Fitting a nanobody to ribosomal protein bL21

A surface that mixes greasy and charged side chains poses a double problem: a binder has to cover the nonpolar patches without burying charges that lack a partner. This site on bL21, a protein of the large bacterial ribosomal subunit, is such a surface, with nonpolar strand residues lying near a tyrosine, a lysine and several acids.

Target sequence: MYAIVSIGGQQFKVEKERKIFVNRLKAKEGSTVDFDQVLMIDNDGEVKIGTPVIEGAKVTAKVLSHLKGDKVIVFKKKRRKGYRKKNGHRQYLSQIQIENIEG

Starting nanobody: QVQLQESGGGLVQAGGSLRLSCAASGNIFLIIIMGWYRQAPGKERELVASIHDLGSTKYADSVKGRFTISRDNAKNTVYLQMNSLKPEDTAVYYCAARIVTLDYARGGALVLSDYWGQGTQVTVSS

This is the structural model for those sequences.
């Protein structure tokens, strides 16, 4: 059994107990979150498809950790002028574990 | 447009082996099931083997232990390894799939449809 769920504007294929990375969630580590934007459920070939979501369906997940994307990259000074400009982009993610798919 | 392309058919002696391949191409969101059907002359089309997205399989009783279905989701490709072939395995083999596509004209709605390949001939000589 798996579902297609929209989280943070992205679609994920999820199964019970799978761990995935999503855009940073506001919920604290160890808490449980529900996602109700369930687009599809496939139960061993028995497929439900939403229009665009399946009413009454939800995916429950536990927040395992938040990734800290604030590590500073320190560059050594170069002898060649005008070389090596880097503007770091930080990706803020949460790791969640899927606990249940209802629908 | 989704298309299924079979390959790997041909002529083989009894007791031999063949490997069929079927690649799905086009605007594919997800393939639920891929599989193989066959039709011998004068007979109805029958399921040979199918494989679900999560890996569960079904086989016709007549091929169990001789045929193995497998799937490469990264390539949208299904394979049928056919061992210990018998003359009664002679048929046209059709790839089939249940596929989810995105309908961008309706805001990216998911659409489930069935697709078939053109078929590939397998002939097993005695």

All structures and binding effects here are model predictions, and experiments might show something different. Numbering runs sequentially along each chain and follows no antibody scheme. Each trial mutates the working design, meaning the best so far, within its binding loops CDR1, CDR2 and CDR3, and is compared with it.

Trial 1 makes Phe29Tyr and Leu110Tyr, and the variant is predicted to bind far more weakly. Originally, Phe29 grazes target Ile4 and Leu110 rests on target Leu39 and Ile49. Hydroxyls may suit these greasy neighbours poorly, but the variant has no reliable pose to inspect.

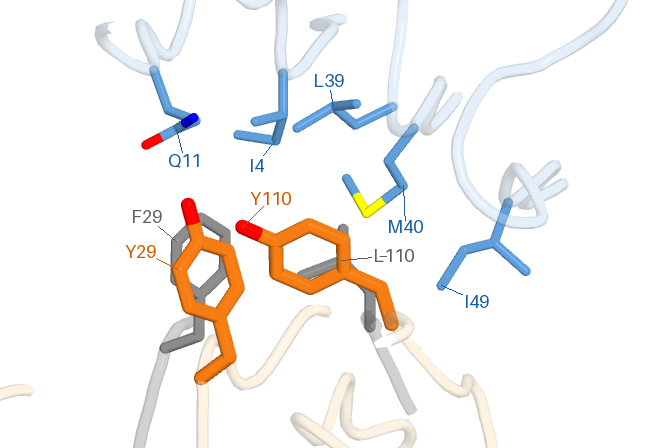
Leu110Tyr and Phe29Tyr near target Ile4, Leu39 and Ile49, with old side chains gray, new ones orange and target residues blue. These views use one predicted model apiece and draw its polar contacts as dashes; the text counts only contacts that most of the models share.

Trial 2 combines Ile32Val, Leu54Asn and Leu112Glu. Predicted binding is much weaker. Ile32 and Leu112 had shared target Val47, while Leu54 lay against target Met1, Tyr2 and Glu15. The new contacts are uncertain, though putting a charge beside that valine is a plausible cost.

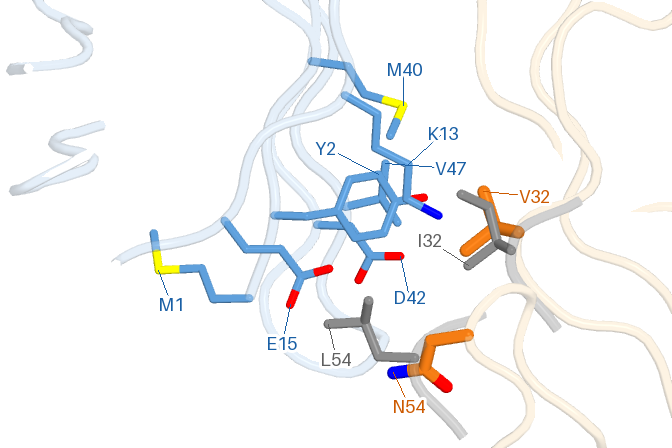
Ile32Val and Leu54Asn with target Met1, Tyr2, Met40 and Val47.

With Ile32Leu, His52Ala and Asp53Ile, trial 3 is expected to bind far more weakly. In CDR2, His52 had hydrogen-bonded to target Asp42, and Asp53 had formed a salt bridge with target Lys13. No dependable pose emerges, but neither replacement side chain could make those bonds.

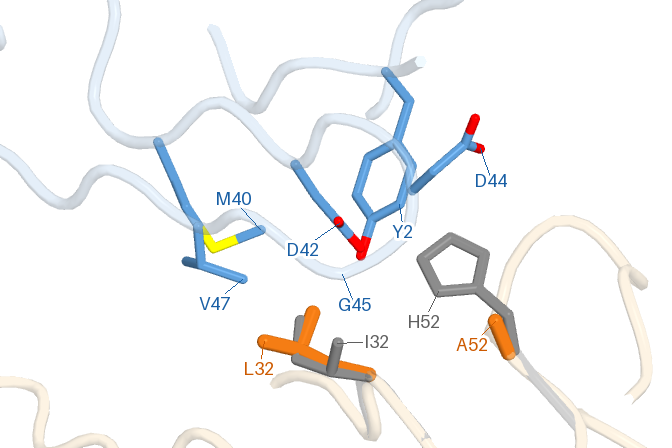
Ile32Leu and His52Ala, laid onto the earlier pose, with target Tyr2, Asp42 and Val47.

Trial 4 brings Phe29Gln, Ile32Thr and Leu54Phe, and computed binding weakens sharply. Ile32 had nestled among target Met40, Asp42 and Val47. Added polarity in CDR1 or a bulky ring near target Tyr2 could be responsible, though the variant cannot be placed with confidence.

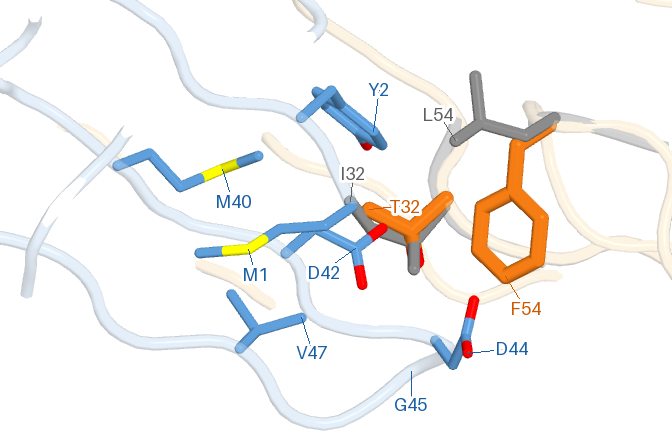
Leu54Phe and Ile32Thr, laid onto the earlier pose, with target Met1, Tyr2 and Met40.

Leu30His and Leu54Lys make up trial 5, which is predicted to bind much more weakly. Both leucines had leaned on target Tyr2, and polar replacements may cover its ring less well. Where they would sit is unclear. The starting nanobody remains the working design.

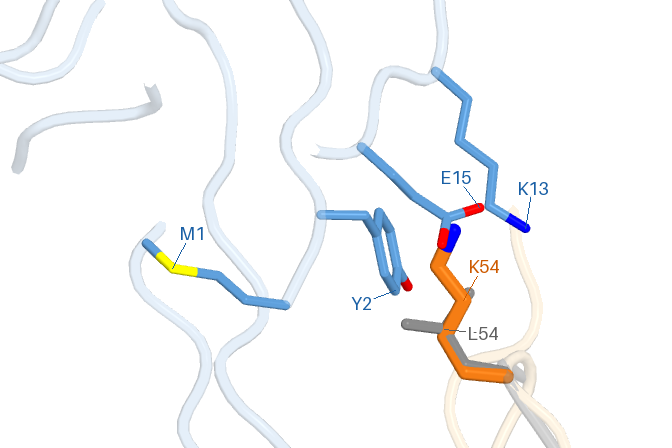
Leu54Lys, laid onto the earlier pose, with target Met1, Tyr2, Lys13 and Glu15.

Trial 6 introduces Phe29Val, Leu30Thr and Ala109Pro, and the result is predicted to bind more tightly. Like the leucine before it, Thr30 touches target Tyr2, but it also hydrogen-bonds to that residue and reaches target Met40. Val29 still only brushes target Ile4, and position 109 makes no lasting contact before or after. Binder Val100 and Leu110 now meet target Met40 as binder Ile32 leaves it, and binder Leu54 loses target Glu15. Threonine's hydroxyl and methyl may suit this mixed patch, although its share of the gain is not isolated. All three mutations are kept.

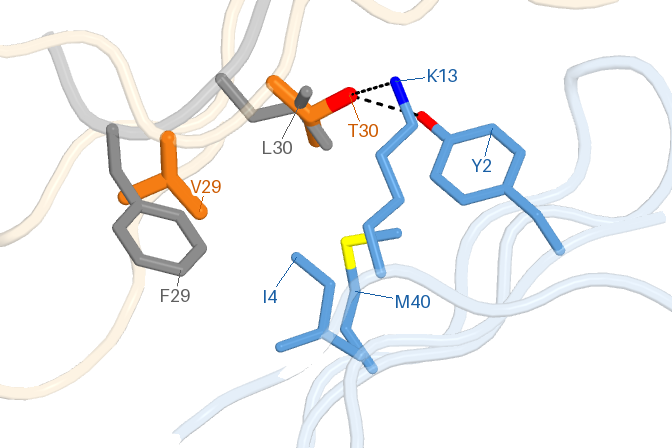
Leu30Thr and Phe29Val with target Tyr2, Ile4, Lys13 and Met40.

Trial 7 changes CDR3 with Leu102Pro and Gly108Leu. Modelled binding tightens, and both join the working design. Leu108 reaches target Thr51, where glycine had no side chain to offer, while position 102 stays without a steady partner. Binder Pro109 settles against target Leu39 and Pro52, and target Met40 regains binder Ile32 while losing Leu110. Wider nonpolar contact, a stiffer loop or both could explain the gain.

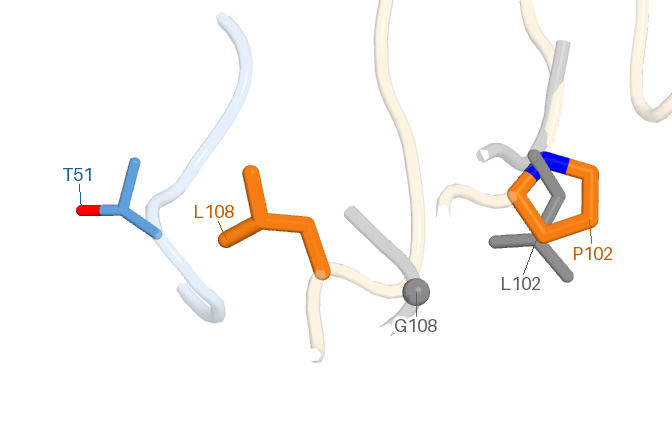
Gly108Leu and Leu102Pro with target Thr51.

In trial 8, His52Arg and Asp53Ile give a variant expected to bind far more weakly. His52 had fitted against target Asp42 and Asp44, bonding to Asp42 and the Gly45 backbone. Arginine looks attractive beside those acids but may be too long, and isoleucine cannot pair with target Lys13. The pose is too uncertain to decide.

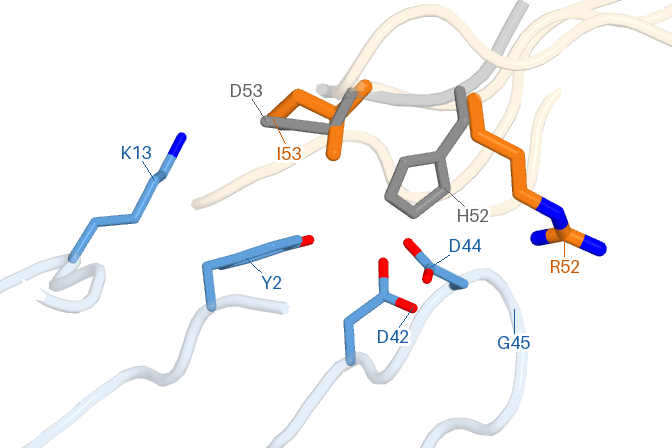
His52Arg and Asp53Ile with target Lys13, Asp42, Asp44 and Gly45.

Trial 9 makes the single mutation Val111Lys, which is predicted to bind more tightly and is carried forward. Both side chains only skim target Ile49, and the one contact gained is a closer fit of binder Val29 against target Ile4. The contacts do not clearly explain this result.

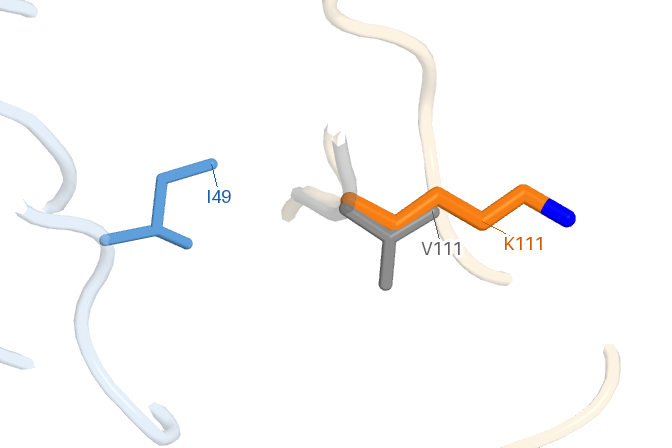
Val111Lys beside target Ile49.

Trial 10 tries Thr30Asn, Ile33Arg and Leu110Thr, with a large loss in predicted binding. In the working design, Thr30 hydrogen-bonds to target Tyr2 and Lys13, Leu110 covers target Ile4 and Leu39, and Ile33 has no stable contact. A small polar residue at 110 probably covers that patch poorly, though the new arrangement is unresolved.

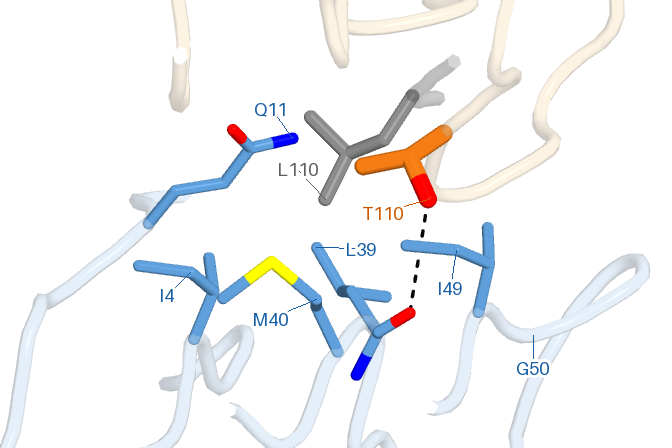
Leu110Thr with target Ile4, Leu39, Met40 and Ile49.

Trial 11 pairs two reversions, Thr30Leu and Pro109Ala, with Ile33Asp. It is predicted to bind more weakly. Leu30 touches target Tyr2, Ile4 and Met40 but lacks threonine's hydrogen bonds. Ala109 keeps target Pro52 and loses Leu39, while Asp33 finds no steady partner. Binder Leu112 gains target Ile49, but binder Val29 and Leu108 slip from target Ile4 and Thr51. The cost may be spread across both loops.

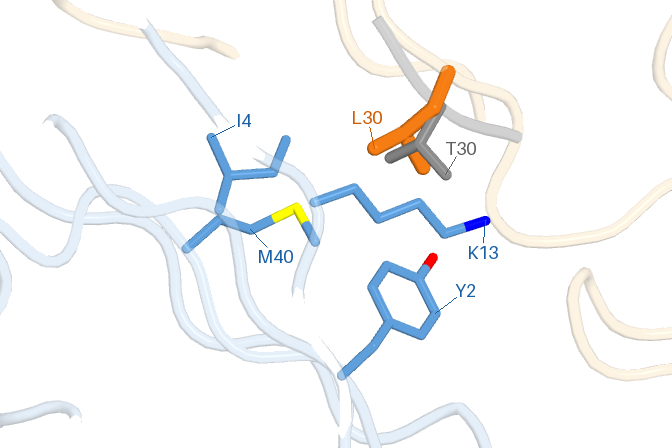
Thr30Leu with target Tyr2, Ile4, Lys13 and Met40.

Arg98Gln stands alone in trial 12, and computed binding is far weaker. The CDR3 arginine had donated a hydrogen bond to the backbone of target Gly45, whereas glutamine makes no persistent contact. Here the loss belongs to one mutation, suggesting that arginine's reach, and perhaps its charge near this acidic loop, matters greatly.

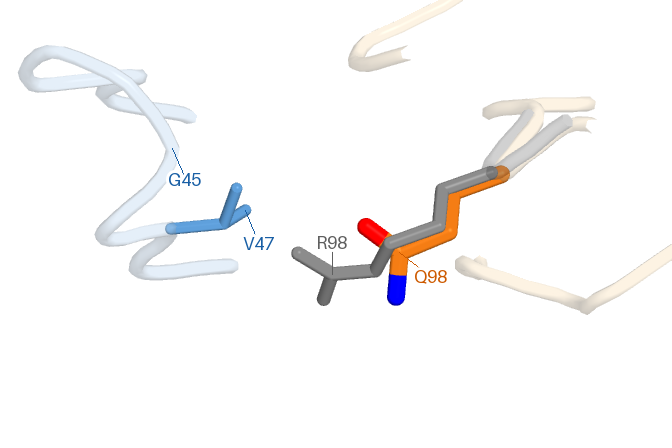
Arg98Gln with target Gly45 and Val47.

Trial 13 tests Ile32Val by itself. It is predicted to bind about as tightly, and the working design keeps isoleucine. The shorter valine holds target Val47 but lets go of Met40 and Asp42. Binder Val29 also loses its fit against target Ile4, and binder Thr30 its hydrogen bond to target Tyr2. These contacts therefore seem dispensable here, and the loss in trial 2 more likely involved the other mutations.

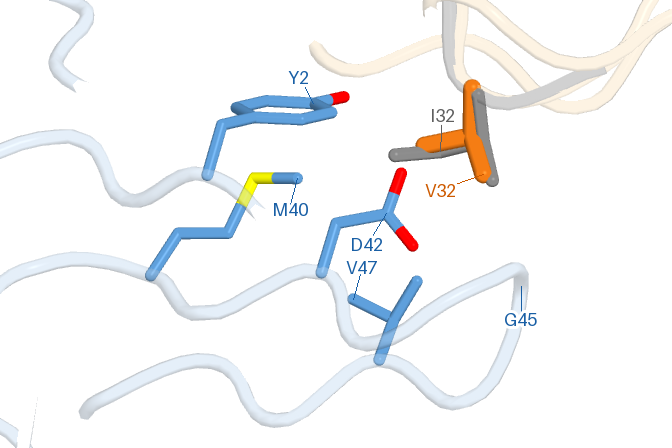
Ile32Val with target Met40, Asp42 and Val47.

Trial 14, with His52Lys and Leu54Ile, is expected to bind much more weakly. Lys52 forms a salt bridge and a backbone hydrogen bond with target Asp44, giving up histidine's bonds to Asp42 and Gly45. Position 54 moves from target Met1 and Tyr2 to Asp44, and binder Arg98 loses its bond to target Gly45. A new salt bridge apparently cannot repay the disruption around it.

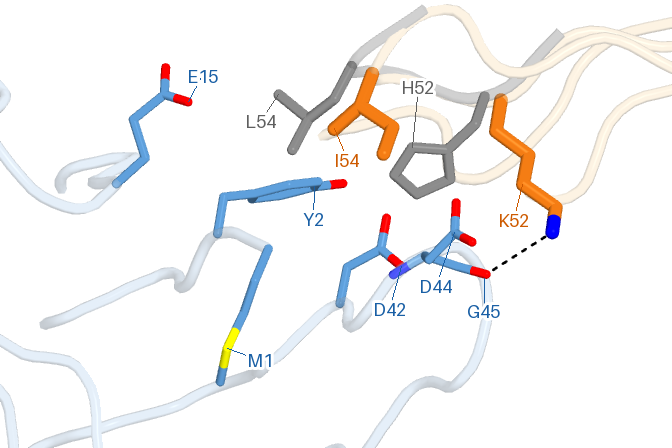
His52Lys and Leu54Ile with target Tyr2, Asp42, Asp44 and Gly45.

Ile31Leu, Leu108Tyr and Pro109Gln arrive together in trial 15, and modelled binding falls steeply. Ile31 had only grazed target Tyr2, while Leu108 and Pro109 covered target Thr51, Leu39 and Pro52. Larger, more polar residues may spoil that fit, but there is no trustworthy pose to confirm it.

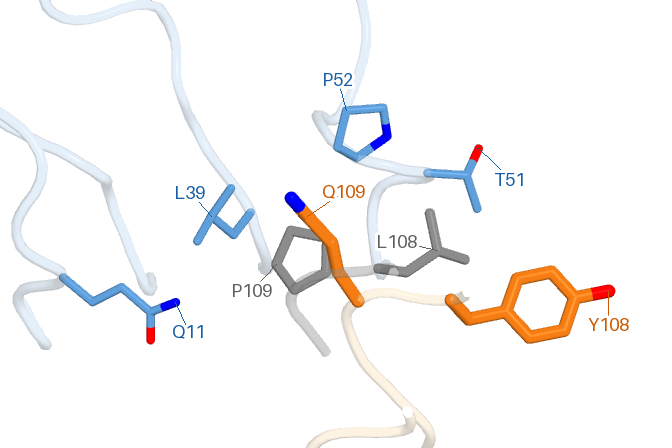
Leu108Tyr and Pro109Gln, laid onto the earlier pose, with target Leu39, Thr51 and Pro52.

Trial 16 makes Ile31Pro and Arg98His, giving far weaker predicted binding. The new contacts cannot be assigned. Histidine, like glutamine, is probably too short to replace arginine's bond to target Gly45, and proline could also distort CDR1 near target Tyr2.

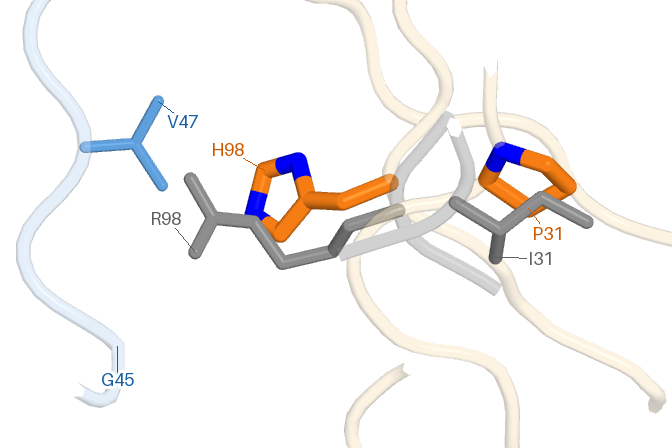
Arg98His and Ile31Pro with target Gly45 and Val47.

Trial 17 combines Thr30Asp, Ile31Leu and Leu110Phe, and is predicted to bind far more weakly. Aspartate would put a charge where threonine touched target Met40, and phenylalanine may crowd the spot leucine filled against target Ile4 and Leu39. Without a reliable pose, both remain guesses.

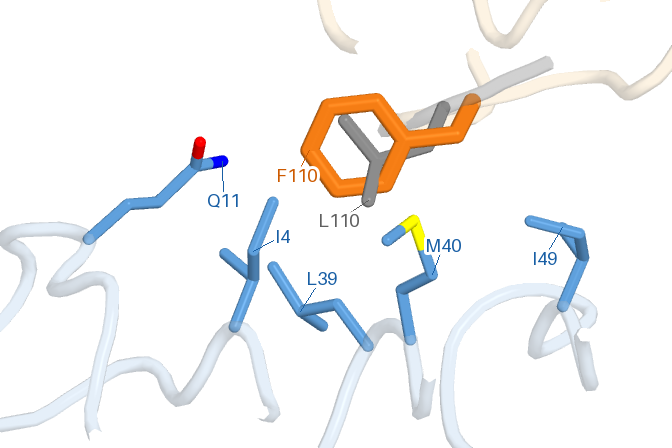
Leu110Phe with target Ile4, Leu39, Met40 and Ile49.

The best design overall is the one from trial 9, carrying Phe29Val, Leu30Thr, Leu102Pro, Gly108Leu, Ala109Pro and Val111Lys. It is predicted to bind far more tightly than the starting nanobody, with a confidently modelled interface.

Final sequence: QVQLQESGGGLVQAGGSLRLSCAASGNIVTIIIMGWYRQAPGKERELVASIHDLGSTKYADSVKGRFTISRDNAKNTVYLQMNSLKPEDTAVYYCAARIVTPDYARGLPLKLSDYWGQGTQVTVSS

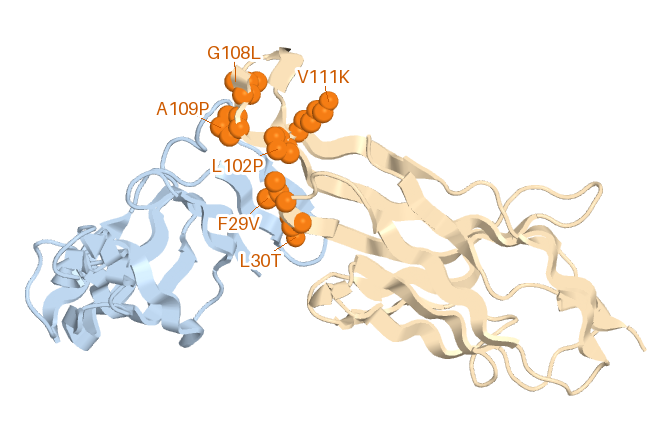
The final complex, with the target pale blue, the binder pale orange and side chains that differ from the start as orange spheres.

The predictions favor a binder that meets the target's polar groups with well-placed partners. The clearest case is a long arginine at binder position 98, reaching the backbone of target Gly45. Histidine at 52 facing target Asp42, aspartate at 53 facing target Lys13 and a compact threonine at 30 beside target Tyr2 also appear favored, although they were only ever changed alongside other residues.

For the rest of the site, the predictions favor moderately sized nonpolar side chains on the binder: Leu54 against target Met1 and Tyr2, Leu112 and either isoleucine or valine at 32 against target Val47, and Leu108, Pro109 and Leu110 across target Thr51, Pro52, Leu39 and Ile4. Lysine is preferred to valine at 111, for no evident structural reason. They argue against shortening Arg98 and, more tentatively, against long cations at 52, removing the acid at 53, or putting polar or aromatic residues in place of these leucines.